Student: The target is a DUF7344 domain-containing protein from Haloferacaceae, possibly just one domain of it.

Its sequence is: MIIMTDPDRHWSEMDSHGNEVSLDVTFDLLRSRRRRYILRYLTHHSDTIELQELADQLVACEETPLDDRERLVTSLYHVHLPKLADSGVVTFYPEQRLVEPEATADALLPYLALAANDDVQTDEFSPGCESGVG

The starting nanobody is: QVQLQESGGGLVQPGGSLRLSCAASGFTLSDTTMYWVRQAPEKGLEWVSTIYGRRGKTYYKESVKGRFTVSRDNAKNTLYLQMNSLKPEDAAQYYCATYDDESEDFELEYRGQGTQVTVSS

Modelled complex:
Amino acid sequence: MIIMTDPDRHWSEMDSHGNEVSLDVTFDLLRSRRRRYILRYLTHHSDTIELQELADQLVACEETPLDDRERLVTSLYHVHLPKLADSGVVTFYPEQRLVEPEATADALLPYLALAANDDVQTDEFSPGCESGVG
Amino acid sequence: QVQLQESGGGLVQPGGSLRLSCAASGFTLSDTTMYWVRQAPEKGLEWVSTIYGRRGKTYYKESVKGRFTVSRDNAKNTLYLQMNSLKPEDAAQYYCATYDDESEDFELEYRGQGTQVTVSS
Repeated sequence: MIIMTDPDRHWSEMDSHGNEVSLDVTFDLLRSRRRRYILRYLTHHSDTIELQELADQLVACEETPLDDRERLVTSLYHVHLPKLADSGVVTFYPEQRLVEPEATADALLPYLALAANDDVQTDEFSPGCESGVG
Repeated sequence: QVQLQESGGGLVQPGGSLRLSCAASGFTLSDTTMYWVRQAPEKGLEWVSTIYGRRGKTYYKESVKGRFTVSRDNAKNTLYLQMNSLKPEDAAQYYCATYDDESEDFELEYRGQGTQVTVSS
């Protein structure tokens, strides 16, 4: 009988501000427009999402040419989702091509909201996409 | 400044083993996500495995899973790829690499000259 959860369940002992993500890591994650949209989408849905579904959303959001969809998928698989997972804000399942937000991602929400005001209207009106509405 | 030097390649028989090394200088390997990639004639660059910098989680291309193991020795600032049960399809020039952190796409920023793995039948 096995508990196959993270062996460091107690790693987010939040005594001051309840935030495991340092400010430097936060800004490193959020400097990418693509990662900001990924985080907005995942936190809005609060569920396990297929990589292909996330890619379809980004293709529409970035108006990616169909020829470049594979490049976008490759970047999610090898760059963006691994980087987010390394910081603990998502769990990435590369074999199943699934991703889900972690509670730690909530620490990023104030920064995502501020960035959304600079980029576009509210995220609830836009599905996490900026699309140039100006 | 940033340098990656791959070594350990060679000629092996099918089913044989090799251990590749990637000596890094100019940056701290344990803080950096590292990739093993390979290139065979008439094929583009192919991803083989990843080790994530902070947490050290490892991932593998399906065709090498169970046969290849990526690891690192942080004290030596060196990345390794243990390759067991080698097949002719594994023959390629192997590179360790980092990606361009300023790119939204998967683009390699630094890689060495590579090391050749040849599997003869």

Where is the site?

Tutor: On a mostly helical surface that includes target Arg31 to Arg34 and Thr74 to Ser87. Numbering is sequential along each chain, not by an antibody scheme. All structures and outcomes here are computed, so they are plausible but unconfirmed by measurement.

Student: What does Y59I/D101Q, in CDR2 and CDR3, do?

Tutor: It is predicted to be deleterious, so the starting design remains the parent. There, binder Tyr59 rests against target Pro94, while binder Asp101 forms salt bridges with target Arg31 and Lys83, despite lying near target Asp28. The variant cannot be placed reliably. Losing the charge may hurt, but either swap could be responsible.

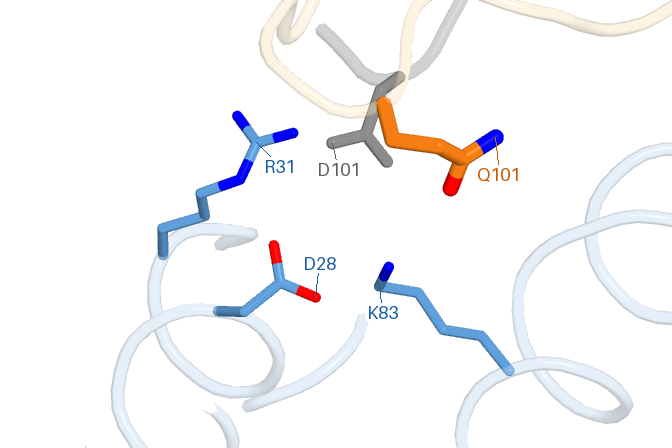
D101Q overlaid on the parent's pose, with the old side chain gray, the new one orange, and target Asp28, Arg31 and Lys83 blue. Here and below, any dashes link polar atoms that lie close in one sampled model; only those that persist from model to model count as bonds in the text.

Student: And D101L alone?

Tutor: That is computed to be strongly unfavorable and is dropped. Again no dependable pose emerges. Leucine, like glutamine, cannot form salt bridges, which suggests that the negative charge matters here.

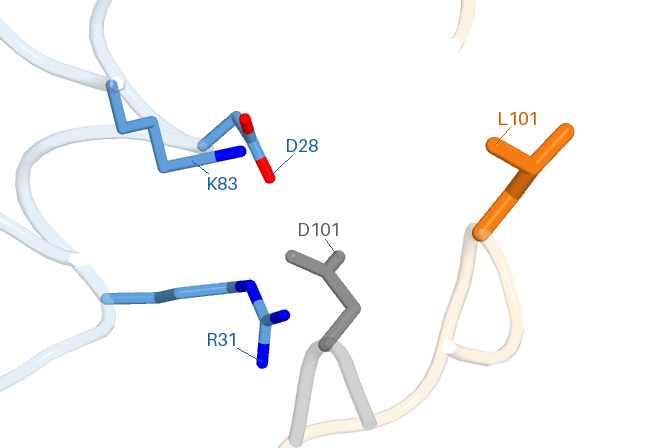
D101L overlaid on the parent's pose, beside target Asp28, Arg31 and Lys83.

Student: What about K57T/E104D?

Tutor: This variant is expected to be a stronger binder and becomes the parent. In CDR2, Lys57 has no stable contact, whereas Thr57 hydrogen-bonds to target Asp86. In CDR3, the shorter Asp104 keeps glutamate's hydrogen bonds to target Ser32, Arg34 and His80, while trading one to target Arg33 for one to Ser75. Binder Arg54 also gains a salt bridge with target Asp28. Neither swap can take sole credit.

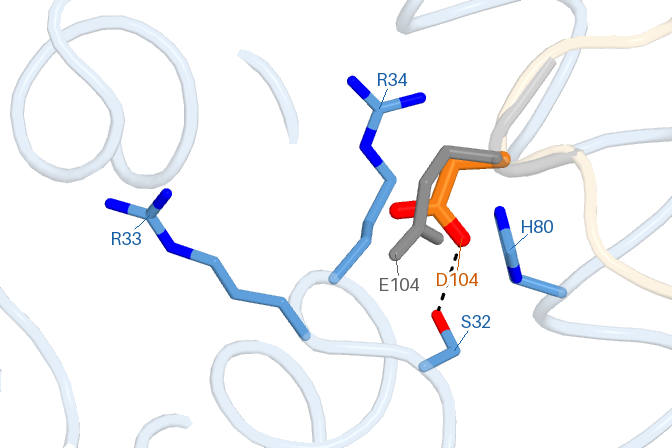
E104D with target Ser32, Arg33, Arg34 and His80.

Student: How does R54Y in CDR2 fare?

Tutor: It is predicted to be neutral and is not kept. Binder Arg54 touches target Val25 and pairs with Asp28, but sits near the target's positive Lys83. Tyrosine hydrogen-bonds to Asp28 and spreads over more of the target, including Leu29, Lys83 and Asp86. The broader packing may only offset the lost salt bridge.

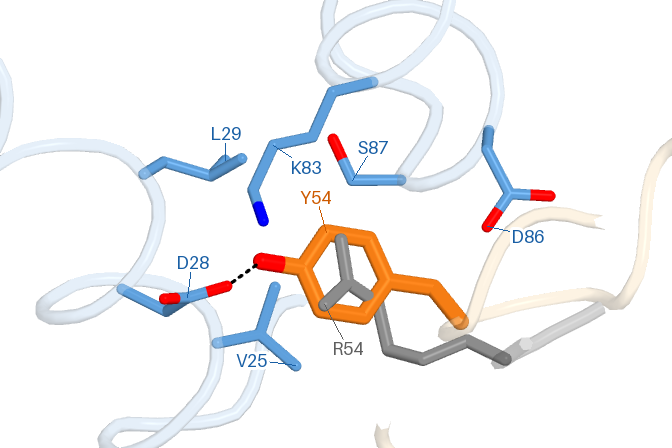
R54Y among target Val25, Asp28, Leu29, Lys83, Asp86 and Ser87.

Student: What happens with T57N/D105F?

Tutor: The pair is computed to be unfavorable, so the parent stays. Binder Asn57 loses threonine's hydrogen bond to target Asp86. In CDR3, Phe105 exchanges aspartate's salt bridges with target Arg34 and Arg71 for packing against target Asp68, Arg71 and Leu72. Either polar loss could explain the result.

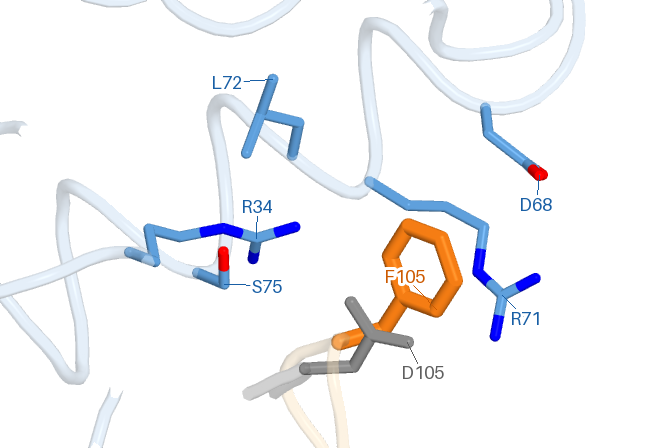
D105F with target Arg34, Asp68, Arg71, Leu72 and Ser75.

Student: And Y52M in CDR2?

Tutor: It is predicted to be highly beneficial and is carried forward. Methionine lies against target Pro82, Lys83 and Asp86, as tyrosine does, but lacks its hydrogen bond to the backbone of target His78. A flexible, nonpolar side chain may settle better here, though the contacts do not explain so large a gain.

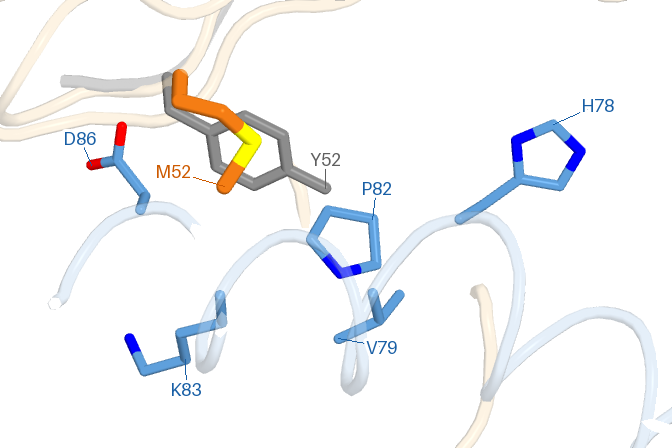
Y52M beside target His78, Val79, Pro82, Lys83 and Asp86.

Student: What does D104Q do?

Tutor: This variant is expected to be a weaker binder and is set aside. Glutamine retains the backbone hydrogen bonds to target Arg34 and His80, but loses aspartate's hydrogen bond to target Ser32 and its packing against His80. Glutamate, equally long, does reach Ser32, so the missing carboxylate seems a likelier cause than length.

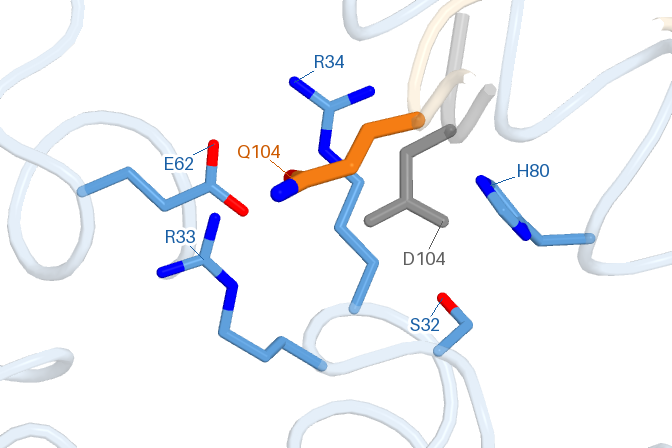
D104Q near target Ser32, Arg33, Arg34 and His80.

Student: How about R55K/D104T?

Tutor: Together they are computed to be very unfavorable, and neither is kept. In CDR2, Lys55 preserves most of arginine's contact with target Asp86, minus a hydrogen bond from its own backbone. Binder Thr104 merely grazes target Arg34, giving up aspartate's hydrogen bonds. That looks like the greater loss, but the swaps are not separated.

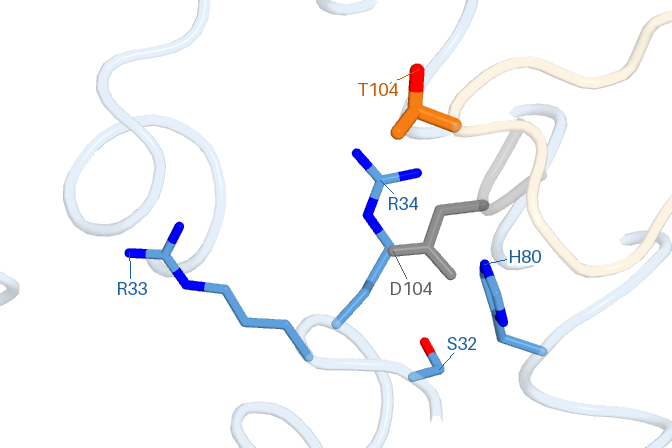
D104T with target Ser32, Arg33, Arg34 and His80.

Student: And E109L in CDR3?

Tutor: It is predicted to be deleterious, so glutamate stays. Neither residue contacts the target consistently, yet binder Asp101, Asp104 and Asp105 each lose an interaction, with target Arg31, His80 and Arg34 respectively. Binder Glu109 may therefore help hold the loop in shape.

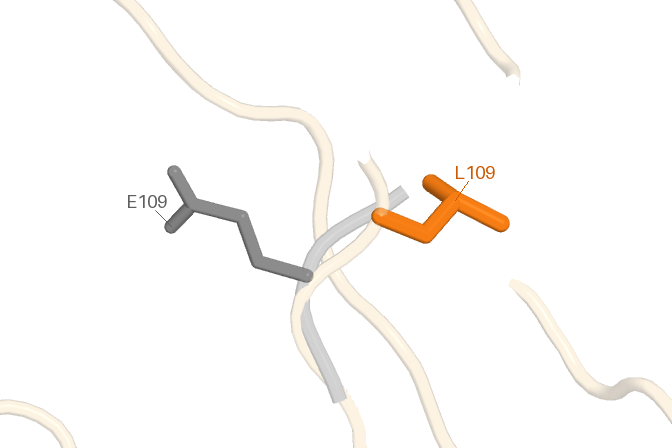
E109L with the parent overlaid on the variant's pose and no target residue near enough to draw.

Student: What comes of M52W?

Tutor: Binding is expected to be about the same, and the parent keeps methionine. Tryptophan covers the same target residues plus Val79, while binder Thr57 loses a hydrogen bond to target Asp86. Since this large ring is tolerated, bulk alone is unlikely to be tyrosine's drawback.

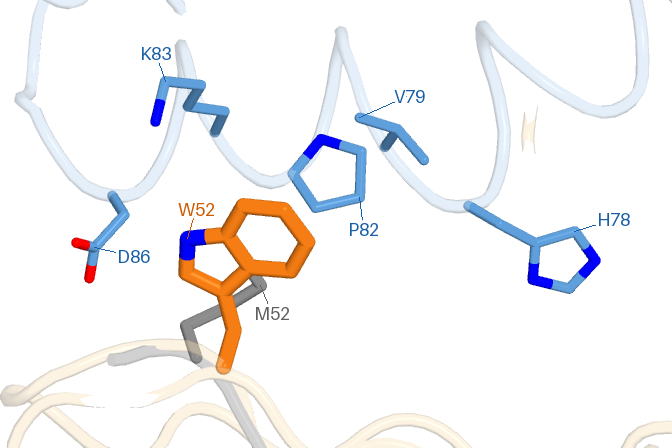
M52W beside target His78, Val79, Pro82, Lys83 and Asp86.

Student: What about Y99R in CDR3?

Tutor: The swap is computed to be favorable, giving a new parent. Both side chains lean on target Val79, so the benefit may be indirect. Binder Asp101 gains a salt bridge with target Lys83 and framework Lys65 gains packing against target Glu95, although binder Tyr35 loses its hydrogen bond to the backbone of target His78.

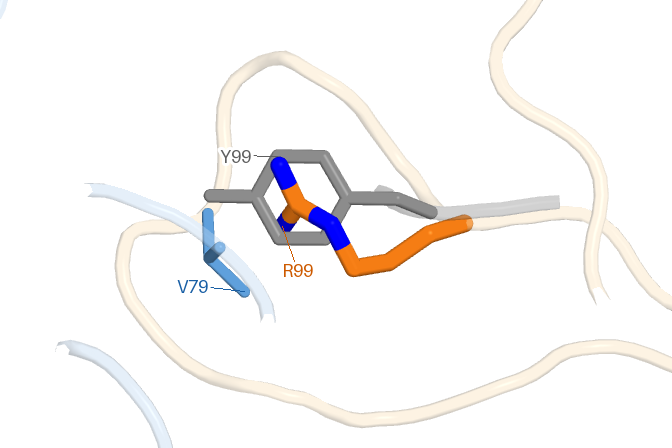
Y99R next to target Val79.

Student: How does R54H fare?

Tutor: It is predicted to be neutral, and arginine stays. Histidine gives up the contact with target Val25 and only brushes target Asp86. With tyrosine also making little difference, this position appears permissive.

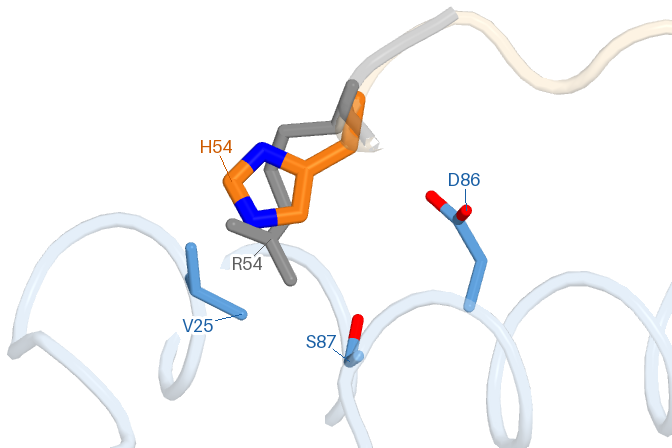
R54H with target Val25, Asp86 and Ser87.

Student: And Y59R/E102R?

Tutor: This variant is expected to bind much like the parent and is not adopted. Binder Tyr59 touches target Pro82, Phe92 and Pro94, while arginine keeps only Pro82. In CDR3, residue 102 hardly reaches target Arg31 with either charge. A new salt bridge from binder Arg55 to target Asp86 may compensate for the lost packing.

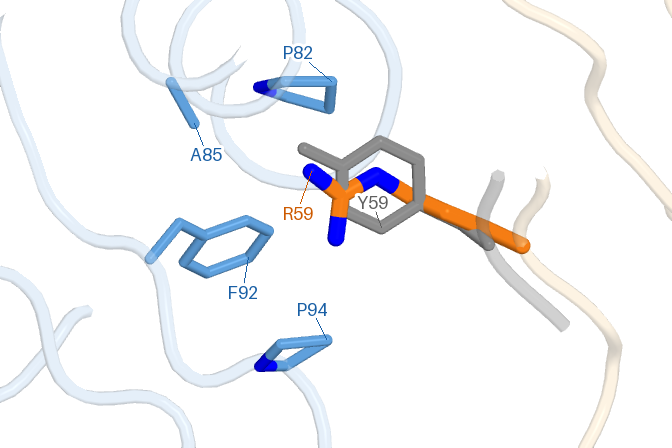
Y59R among target Pro82, Ala85, Phe92 and Pro94.

Student: What does M52Y/E102G do?

Tutor: It is computed to be unfavorable, leaving the parent unchanged. Binder Tyr52 meets the same target residues as methionine, and Gly102, like glutamate, only skims target Arg31. Binder Thr57 loses its backbone hydrogen bond to target Asp86. The result fits the earlier preference for methionine, though glycine might also loosen CDR3.

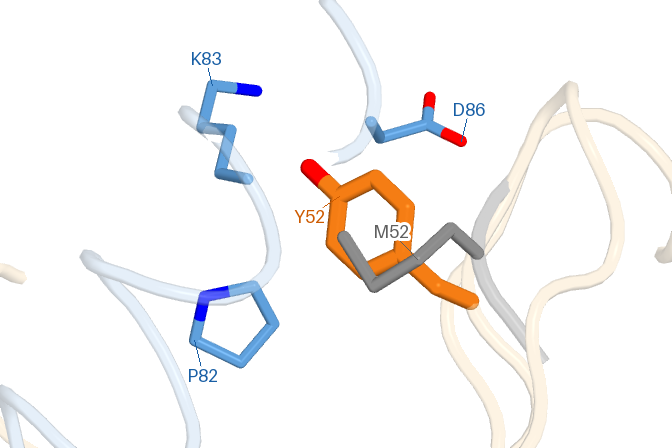
M52Y with target Pro82, Lys83 and Asp86.

Student: And E102D?

Tutor: It is predicted to be neutral and is not retained. Aspartate turns the marginal contact with target Arg31 into a salt bridge, while binder Lys65 loses its packing against target Glu95. An extra ion pair need not improve a design.

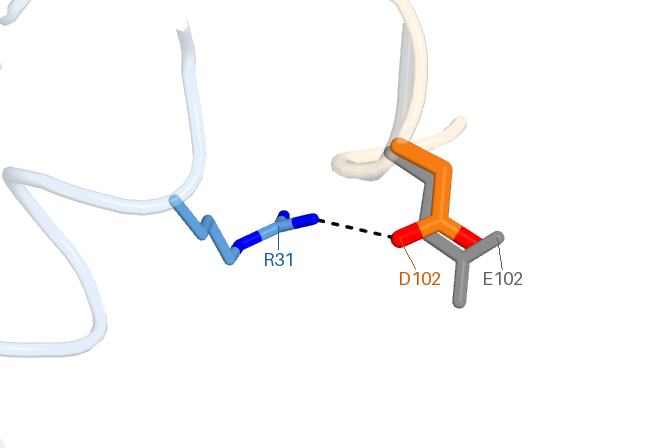
E102D beside target Arg31.

Student: Which design comes out best overall?

Tutor: The one carrying Y52M/K57T/Y99R/E104D. It has a confidently modelled interface and is expected to be a much stronger binder than the starting nanobody.

Its sequence is: QVQLQESGGGLVQPGGSLRLSCAASGFTLSDTTMYWVRQAPEKGLEWVSTIMGRRGTTYYKESVKGRFTVSRDNAKNTLYLQMNSLKPEDAAQYYCATRDDESDDFELEYRGQGTQVTVSS

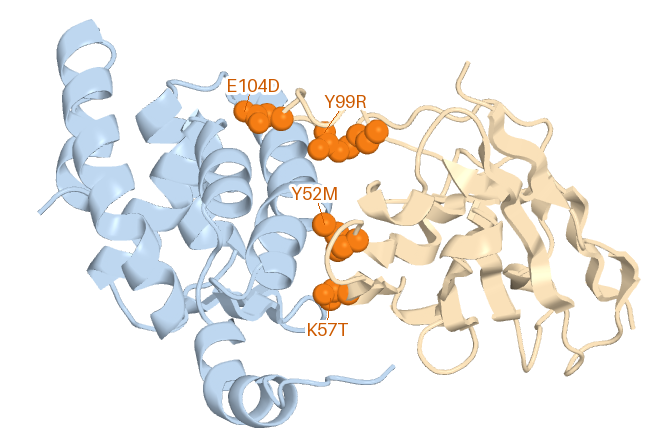
The final complex, with the target pale blue, the binder pale orange, and the side chains changed by Y52M/K57T/Y99R/E104D as orange spheres.

Student: So what does this target want from a binder?

Tutor: The predictions favor an acidic CDR3, with Asp101 pairing with target Arg31 and Lys83, and Asp104 fitting against target Ser32, Arg34 and His80. Over target Val79, they prefer arginine to tyrosine at binder position 99.

In CDR2, they favor methionine at 52, or equally tryptophan, against target Pro82, Lys83 and Asp86. Binder Thr57 seems a useful hydrogen-bond partner for that aspartate, though the evidence comes from paired swaps. Binder Trp47 and Phe106 supply aromatic packing around target His78, but no variant tests them. Binder positions 54 and 102 look more tolerant.

The predictions argue against tyrosine at binder position 52, removing the carboxylate at 101 or 104, and leucine at 109, where a residue with no steady target contact still appears to support the interface.